The binder covered a mostly hydrophobic patch of strands, edged by a polar loop, on a bacterial outer membrane protein beta-barrel domain-containing protein. All structures and binding effects here were computed, and none was tested experimentally.

Target: MRTAACILAAAGLLGVTAPTARAQYPQRREGFWIGFGLGYGSANVTCDTCGSGPRTGGVTAFLKLGGTPSRNLLIGGAINAWSHQSGGATETMGNVTASLYYYPVASGGLFLTGGVGFSDYNVDTSPSYDGTGWGFTAGVGYDIRVGRNVSLTPVANFVYGGVGDLNVSGGGAPFATGWKQNVVDFGLGVTFH

Starting three-helix minibinder, the first lead: DPRDRMFRIFREEFKGYPKEAVLGFLRFVRRFAEAAERRDPGSEVARDAAEVLDRLREIARSL

Here is the predicted structure of the unmutated complex.
């Protein structure tokens, strides 16, 4: 059993049981918030001329921040990045999104998230390859209060990008067209409320 | 205790990450804790950030 599967099982257990820590550290949400963390994700790509390919594992990182219009809702922006290194080259996929975080039970830590924005692909070889298009990110997570103003936050995300053309450094015709990418990830982070 | 359980989960998961990634994450937590202390010295946010940083550093040293 992979470590990612154990984390998903643990997150599921926490989501099913009501946190007993509510009385100790209430789920208050006001003003500015920021969260960030690491994870592991499985990436897949398709393109106009690509054959079928396997999913590739890589390390993920996220950063999110914004404001709190109500007890059930956060708004802000997010960056979700996936990276894989092989043969001295680094392959990176990422989204920058305007995002919402919805807490179905205001006194609880469970949230659903969604965001839309831009998606980027990059490989740092010589020549390098890059492309930018639209994307969205969806996810589910849980704020486990470990202090009045801080949570440890397990989160699972689906990060999608319709990148389009991949350009080669130095110019010329695109390396690939119709580039579409997705990452399914699980992460653990810290959220400051 | 959900708090201690969650830190144990972080410990187990961090075992599978590159050490450089974990250290980068800790640097980010440290920078936030330092910024919170500079902005509002002695604030509850600054204390919470410092405590979480200490717990996460302890976890990283045990890896």
């Amino acid at each position: 059993m992979r470590t990612a599967a154990c984390i998903l099982a643990a997150a599921g257990l926490l989501g099913v049981t009501a946190p007993t820590a509510r009385a100790q550290y209430p789920q208050r949400r006001e003003g500015f918030w920021i969260g960030f963390g690491l994870g592991y994700g499985s990436a897949n790509v398709t393109c106009d001329t690509c054959g079928s390919g396997p999913r590739t594992g890589g390390v993920t990182a996220f950063l999110k921040l914004g404001g709190t219009p109500s007890r059930n809702l956060l708004i802000g922006g997010a960056i979700n990045a996936w990276s894989h290194q092989s043969g001295g080259a680094t392959e990176t996929m990422g989204n920058v999104t305007a995002s919402l975080y919805y807490y179905p039970v205001a006194s609880g830590g469970l949230f659903l998230t969604g965001g839309v924005g831009f998606s980027d692909y990059n490989v740092d070889t010589s020549p390098s390859y890059d492309g930018t298009g639209w994307g969205f990110t969806a996810g589910v997570g849980y704020d486990i209060r470990v202090g009045r103003n801080v949570s440890l936050t397990p989160v699972a995300n689906f990060v999608y990008g319709g990148v389009g053309d991949l350009n080669v450094s130095g110019g010329g015709a695109p390396f690939a067209t119709g580039w579409k990418q997705n990452v399914v990830d699980f992460g653990l982070g810290v959220t400051f409320h | 205790d959900p708090r201690d359980r969650m830190f144990r989960i972080f410990r187990e998961e961090f075992k599978g990450y590159p050490k450089e990634a974990v250290l980068g994450f800790l640097r980010f937590v440290r920078r936030f804790a330092e910024a919170a202390e500079r902005r509002d010295p002695g604030s509850e946010v600054a204390r919470d950030a410092a405590e979480v940083l200490d717990r996460l550093r302890e976890i990283a040293r045990s890896l």

### Candidate 1: F32->D/V52->Q

Binder F32 rested against target I34 and F192, and binder V52 against V150 and V190. The binder bearing both swaps was predicted to badly underperform the current lead. No reliable pose emerged, plausibly because burying polar groups against these greasy residues costs hydration with little in return.

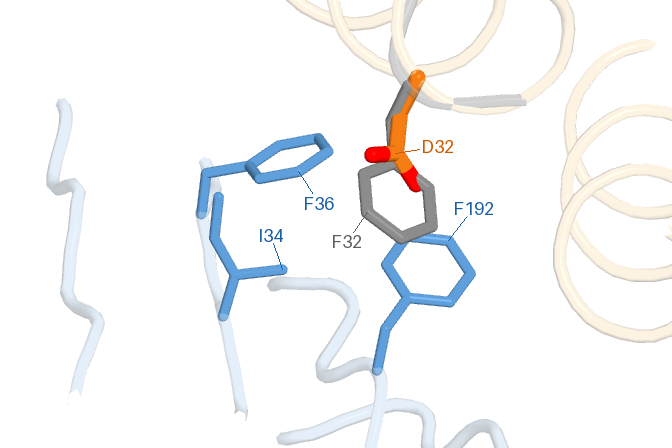
F32->D overlaid on the earlier pose, with the old side chain gray, the new one orange and target I34, F36 and F192 blue. These views use one predicted model apiece and draw its polar contacts as dashes; the description keeps to bonds found in a majority of the models.

### Candidate 2: E13->V/Y17->L

Binder E13 touched target L188, while Y17, in a binder loop, covered target L38 and G39. This variant behaved as a severely compromised binder in the model and could not be placed confidently. Leucine may cover the flat surface at a glycine less well than a ring, though neither swap was isolated.

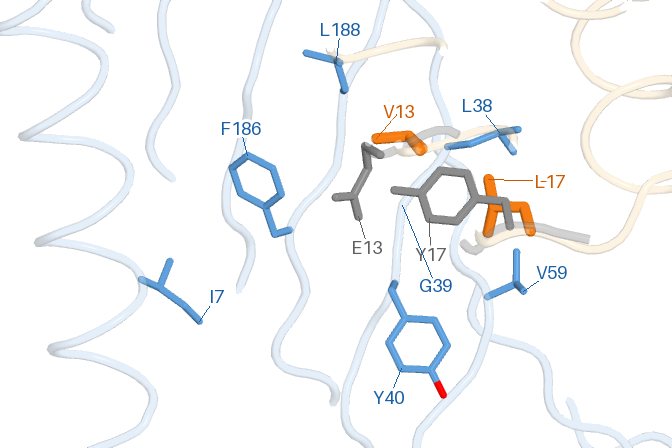
E13->V/Y17->L with target L38, G39, Y40 and L188.

### Candidate 3: Y17->F

This swap removed only the hydroxyl from the ring lying on target L38 and G39. With it, the complex was expected to be less stable. The pose was uncertain, but the result suggested that tyrosine offered something beyond its ring, perhaps hydrogen bonding.

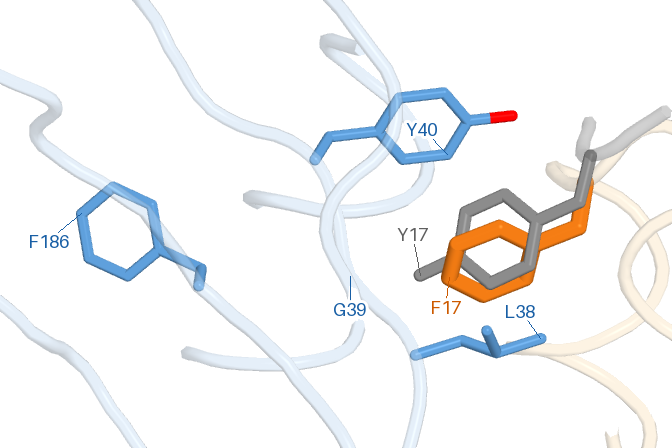
Y17->F with target L38, G39, Y40 and F186.

### Candidate 4: P18->F/E44->Y

Binder P18 touched target V59, and binder E44 formed a salt bridge with target R148. Per the model, the pair greatly impaired recognition, leaving no dependable pose. Losing the charge pair or proline's restraint on the loop could each have contributed.

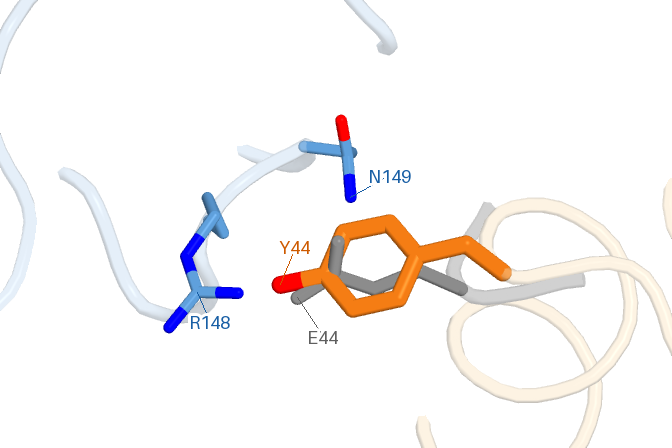
E44->Y overlaid on the earlier pose, with target R148 and N149.

### Candidate 5: M6->I/F10->H

In binder helix 1, M6 contacted target I144 and L152, and F10 lay over L152, L188 and G189. When these swaps entered the current lead, predicted binding declined sharply. The placement was unresolved, but polar histidine likely suited this patch poorly, and isoleucine may have lacked methionine's reach.

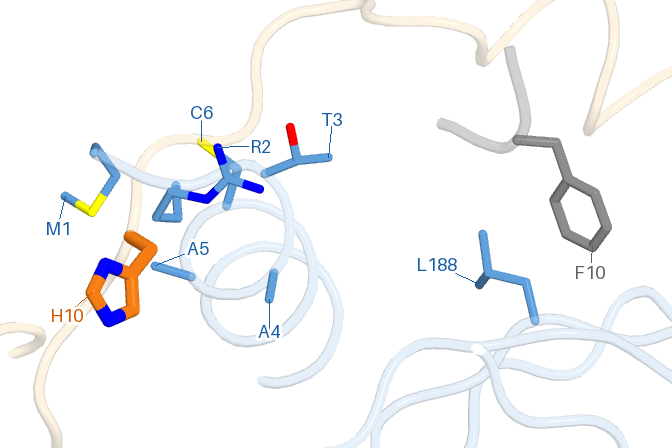
F10->H overlaid on the earlier pose, with target M1 through C6 and L188.

### Candidate 6: G16->L

Binder G16, at the end of helix 1, had no consistent target contact. The binder bearing G16->L was predicted to outperform the current lead by a wide margin, and replaced it.

The L16 backbone hydrogen bonded to target Y40, and the pose shifted. Binder P2 and M6 gained target V146, and binder F32 gained F36. Packing was lost between binder R3 and target V146, M6 and I144, and F7 and L152. Since the new bond used the backbone, leucine may have helped by steadying a helix end that glycine left flexible.

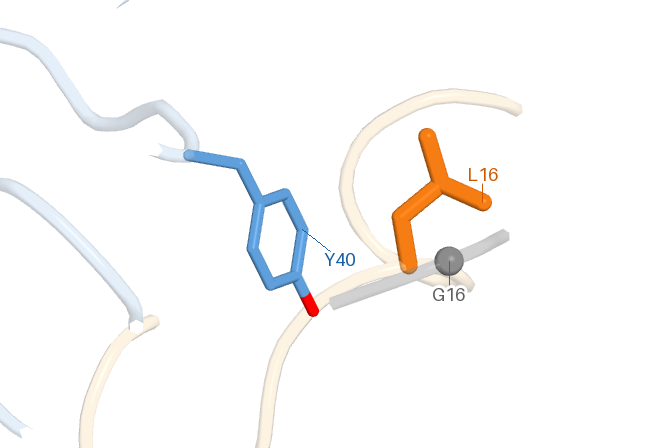
G16->L with target Y40.

### Candidate 7: R3->E/Y17->H

Binder R3 hydrogen bonded to the backbone of target V146, and binder Y17 now touched L38, G39, Y40 and V59. The variant was modeled as a much poorer binder, without a trustworthy pose. Glutamate cannot donate arginine's hydrogen bond, and the smaller, more polar histidine probably replaced tyrosine's packing poorly.

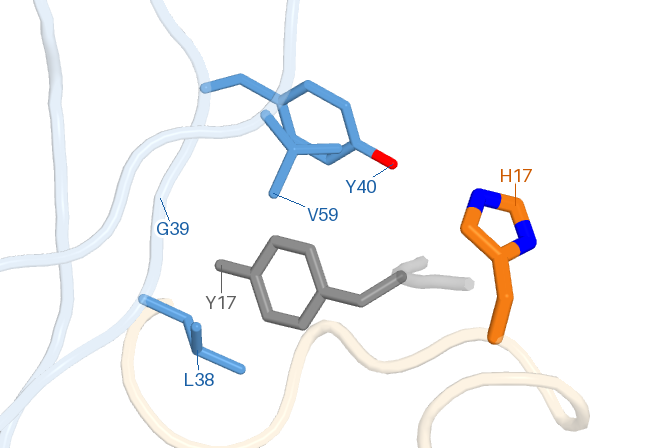
Y17->H overlaid on the earlier pose, with target L38, G39, Y40 and V59.

### Candidate 8: I9->R/L16->M

Binder I9 only grazed target L152 and L188, while L16 made its backbone bond to target Y40. With both swaps, the complex was expected to be far less stable, and its geometry was unclear. Methionine retains the backbone groups, so a charge beside the target's leucines seemed the likelier problem, though it was not tested alone.

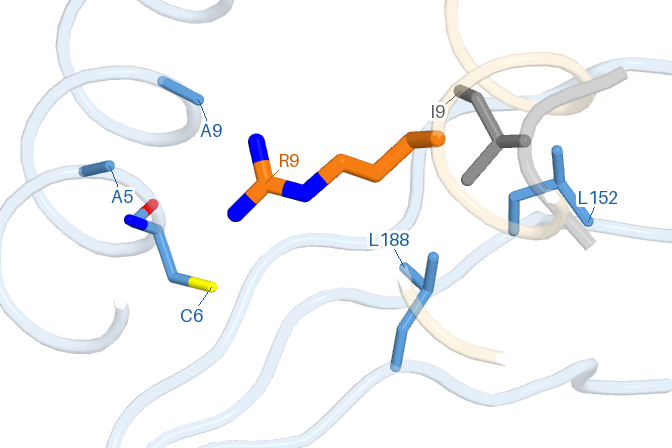
I9->R with target A5, C6, A9, L152 and L188.

### Candidate 9: F10->Y/D48->F

Binder F10 sat on target L152 and G189, and binder D48 hydrogen bonded to N149 and touched V150. Per the model, these swaps severely weakened recognition. No convincing pose formed. The added hydroxyl may have been buried without a partner, while phenylalanine could not replace aspartate's hydrogen bond.

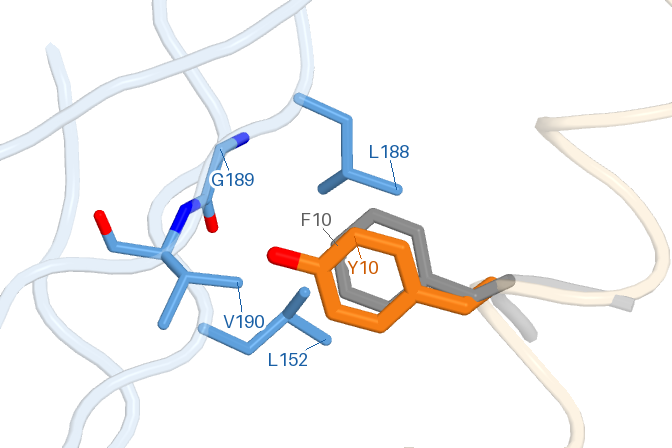
F10->Y overlaid on the earlier pose, with target L152, L188, G189 and V190.

### Candidate 10: R3->M/V29->P

Binder R3 bonded to the backbone of target V146, and V29, in binder helix 2, leaned on target F36. When both swaps were introduced, predicted binding improved, and this became the current lead.

Binder M3 settled against target V150 and P29 kept the F36 contact, while binder P18 lost V59. Methionine plausibly suited this valine-rich edge better than a charge. Proline usually strains a helix and might have adjusted its shape here, but neither swap could be credited alone.

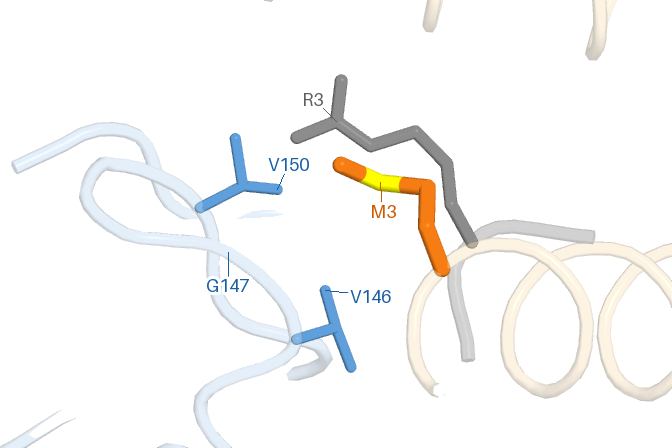
R3->M with target V146, G147 and V150.

### Candidate 11: E13->I

Binder E13 lay against target L188. The binder bearing E13->I was computed to fall far short of the current lead. I13 still reached L188, but binder F10 lost that residue and binder V45 lost target N149. A branched side chain may have nudged the helices out of position.

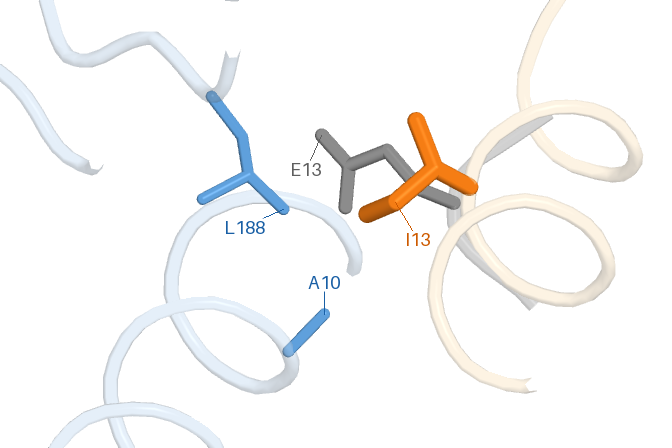
E13->I with target A10 and L188.

### Candidate 12: D48->L/A49->L

Binder D48 bonded to target N149 and touched V150, and binder A49 sat against F192. The variant behaved as a heavily compromised binder in the prediction, with no settled placement. Leucine could not keep the hydrogen bond at 48 and may have been too bulky at 49.

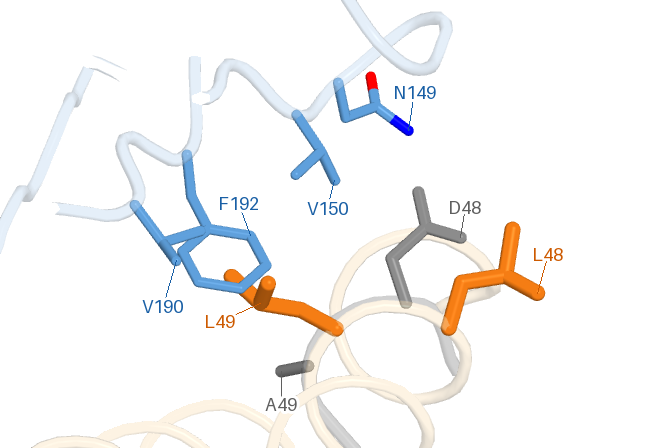
D48->L/A49->L overlaid on the earlier pose, with target N149, V150, V190 and F192.

### Candidate 13: P29->T/F32->L

Binder P29 touched target F36, and binder F32 nestled among I34, F36 and F192. Given these swaps, the complex was expected to be much less stable. The new contacts could not be read reliably, but losing a ring from an aromatic cluster or adding a hydroxyl beside it could explain the drop.

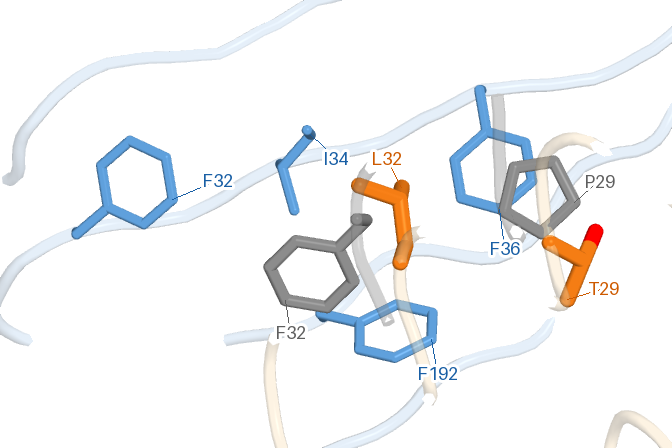
Binder P29->T/F32->L with target F32, I34, F36 and F192.

### Candidate 14: E13->M

The binder glutamate touching target L188 became an unbranched hydrophobic residue. Per the model, E13->M strongly impaired recognition. M13 kept L188 and binder Y17 gained a hydrogen bond to the target G39 backbone, while binder V45 again lost N149.

These contacts did not explain so large a decline. With isoleucine also disfavored, glutamate's charge or polarity seemed more relevant than branching.

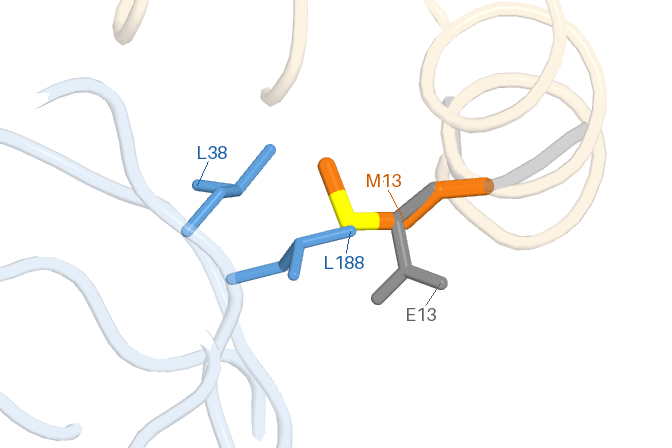
E13->M with target L38 and L188.

### Candidate 15: L16->Y

In the current lead, binder L16 only brushed target C6. When L16->Y was introduced, predicted binding declined. Tyrosine made just a glancing contact with target Y40. Neither side chain packed much, so the preference for leucine may have reflected the conformation of the helix end.

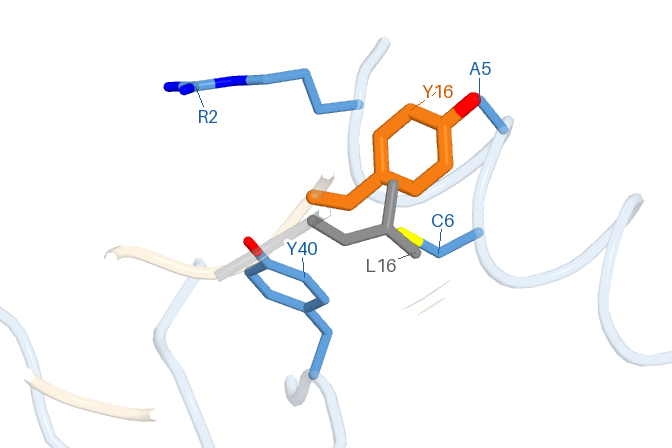
L16->Y with target R2, A5, C6 and Y40.

### Candidate 16: V45->A/L53->I

In binder helix 3, V45 touched target N149 and L53 had no lasting contact. With both swaps, the complex was expected to be more stable, and they were kept.

The pose shifted, placing A45 against target F32, F192 and H193, and I53 against target F36. Binder M3 gained V146, M6 gained V150, and Y17 bonded to the G39 backbone. Binder F28 left target F36, and binder F32 left I34 and F192. Alanine may have let the helix approach the target's rings more closely, although its effect was not separated from isoleucine's.

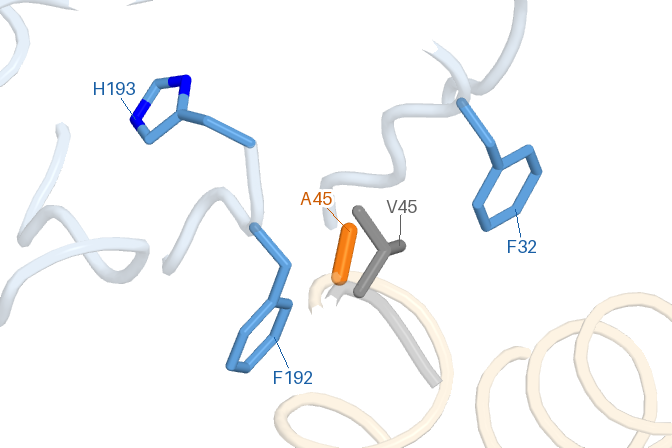
V45->A with target F32, F192 and H193, the old binder overlaid on the new pose.

### The resulting design

Candidate 16 was the best overall, carrying R3->M/G16->L/V29->P/V45->A/L53->I. It had a confidently modeled interface and was predicted to bind far better than the start.

Sequence: DPMDRMFRIFREEFKLYPKEAVLGFLRFPRRFAEAAERRDPGSEAARDAAEVIDRLREIARSL

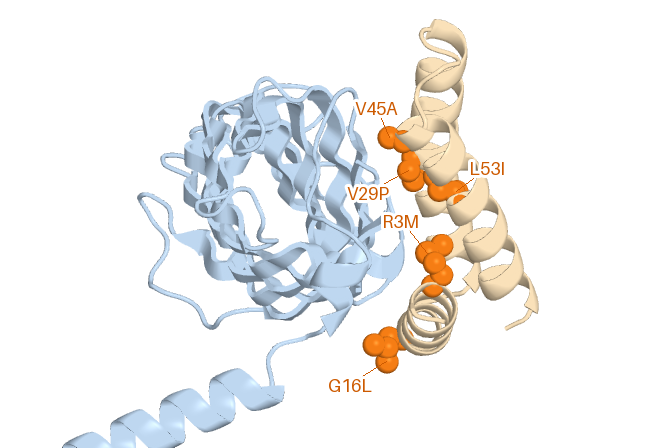
The final complex, with the target pale blue, the binder pale orange and side chains changed from the start as orange spheres.

The predictions favored a broad hydrophobic face on the target's strands. Binder M3 and M6 covered target V146 and V150, and aromatic rings lay over strand glycines: binder F10 at G189, Y17 at G39 and F25 at G37. Binder L26, P29, I53 and L56 surrounded target F36, binder F32 met L63 and L65, and the small A45 and A49 joined V52 against F192. Leucine was preferred at binder position 16, the only gain traced to a single swap.

The favored design also kept polar residues at the edges: binder E13 beside target L188, the Y17 hydroxyl, E44 paired with R148 and D48 bonded to N149. The predictions argued against making these more hydrophobic, and against putting polar or charged groups at binder positions 9, 10, 32 and 52. Of those cautions, only the ones at 13 and 17 rested on single swaps.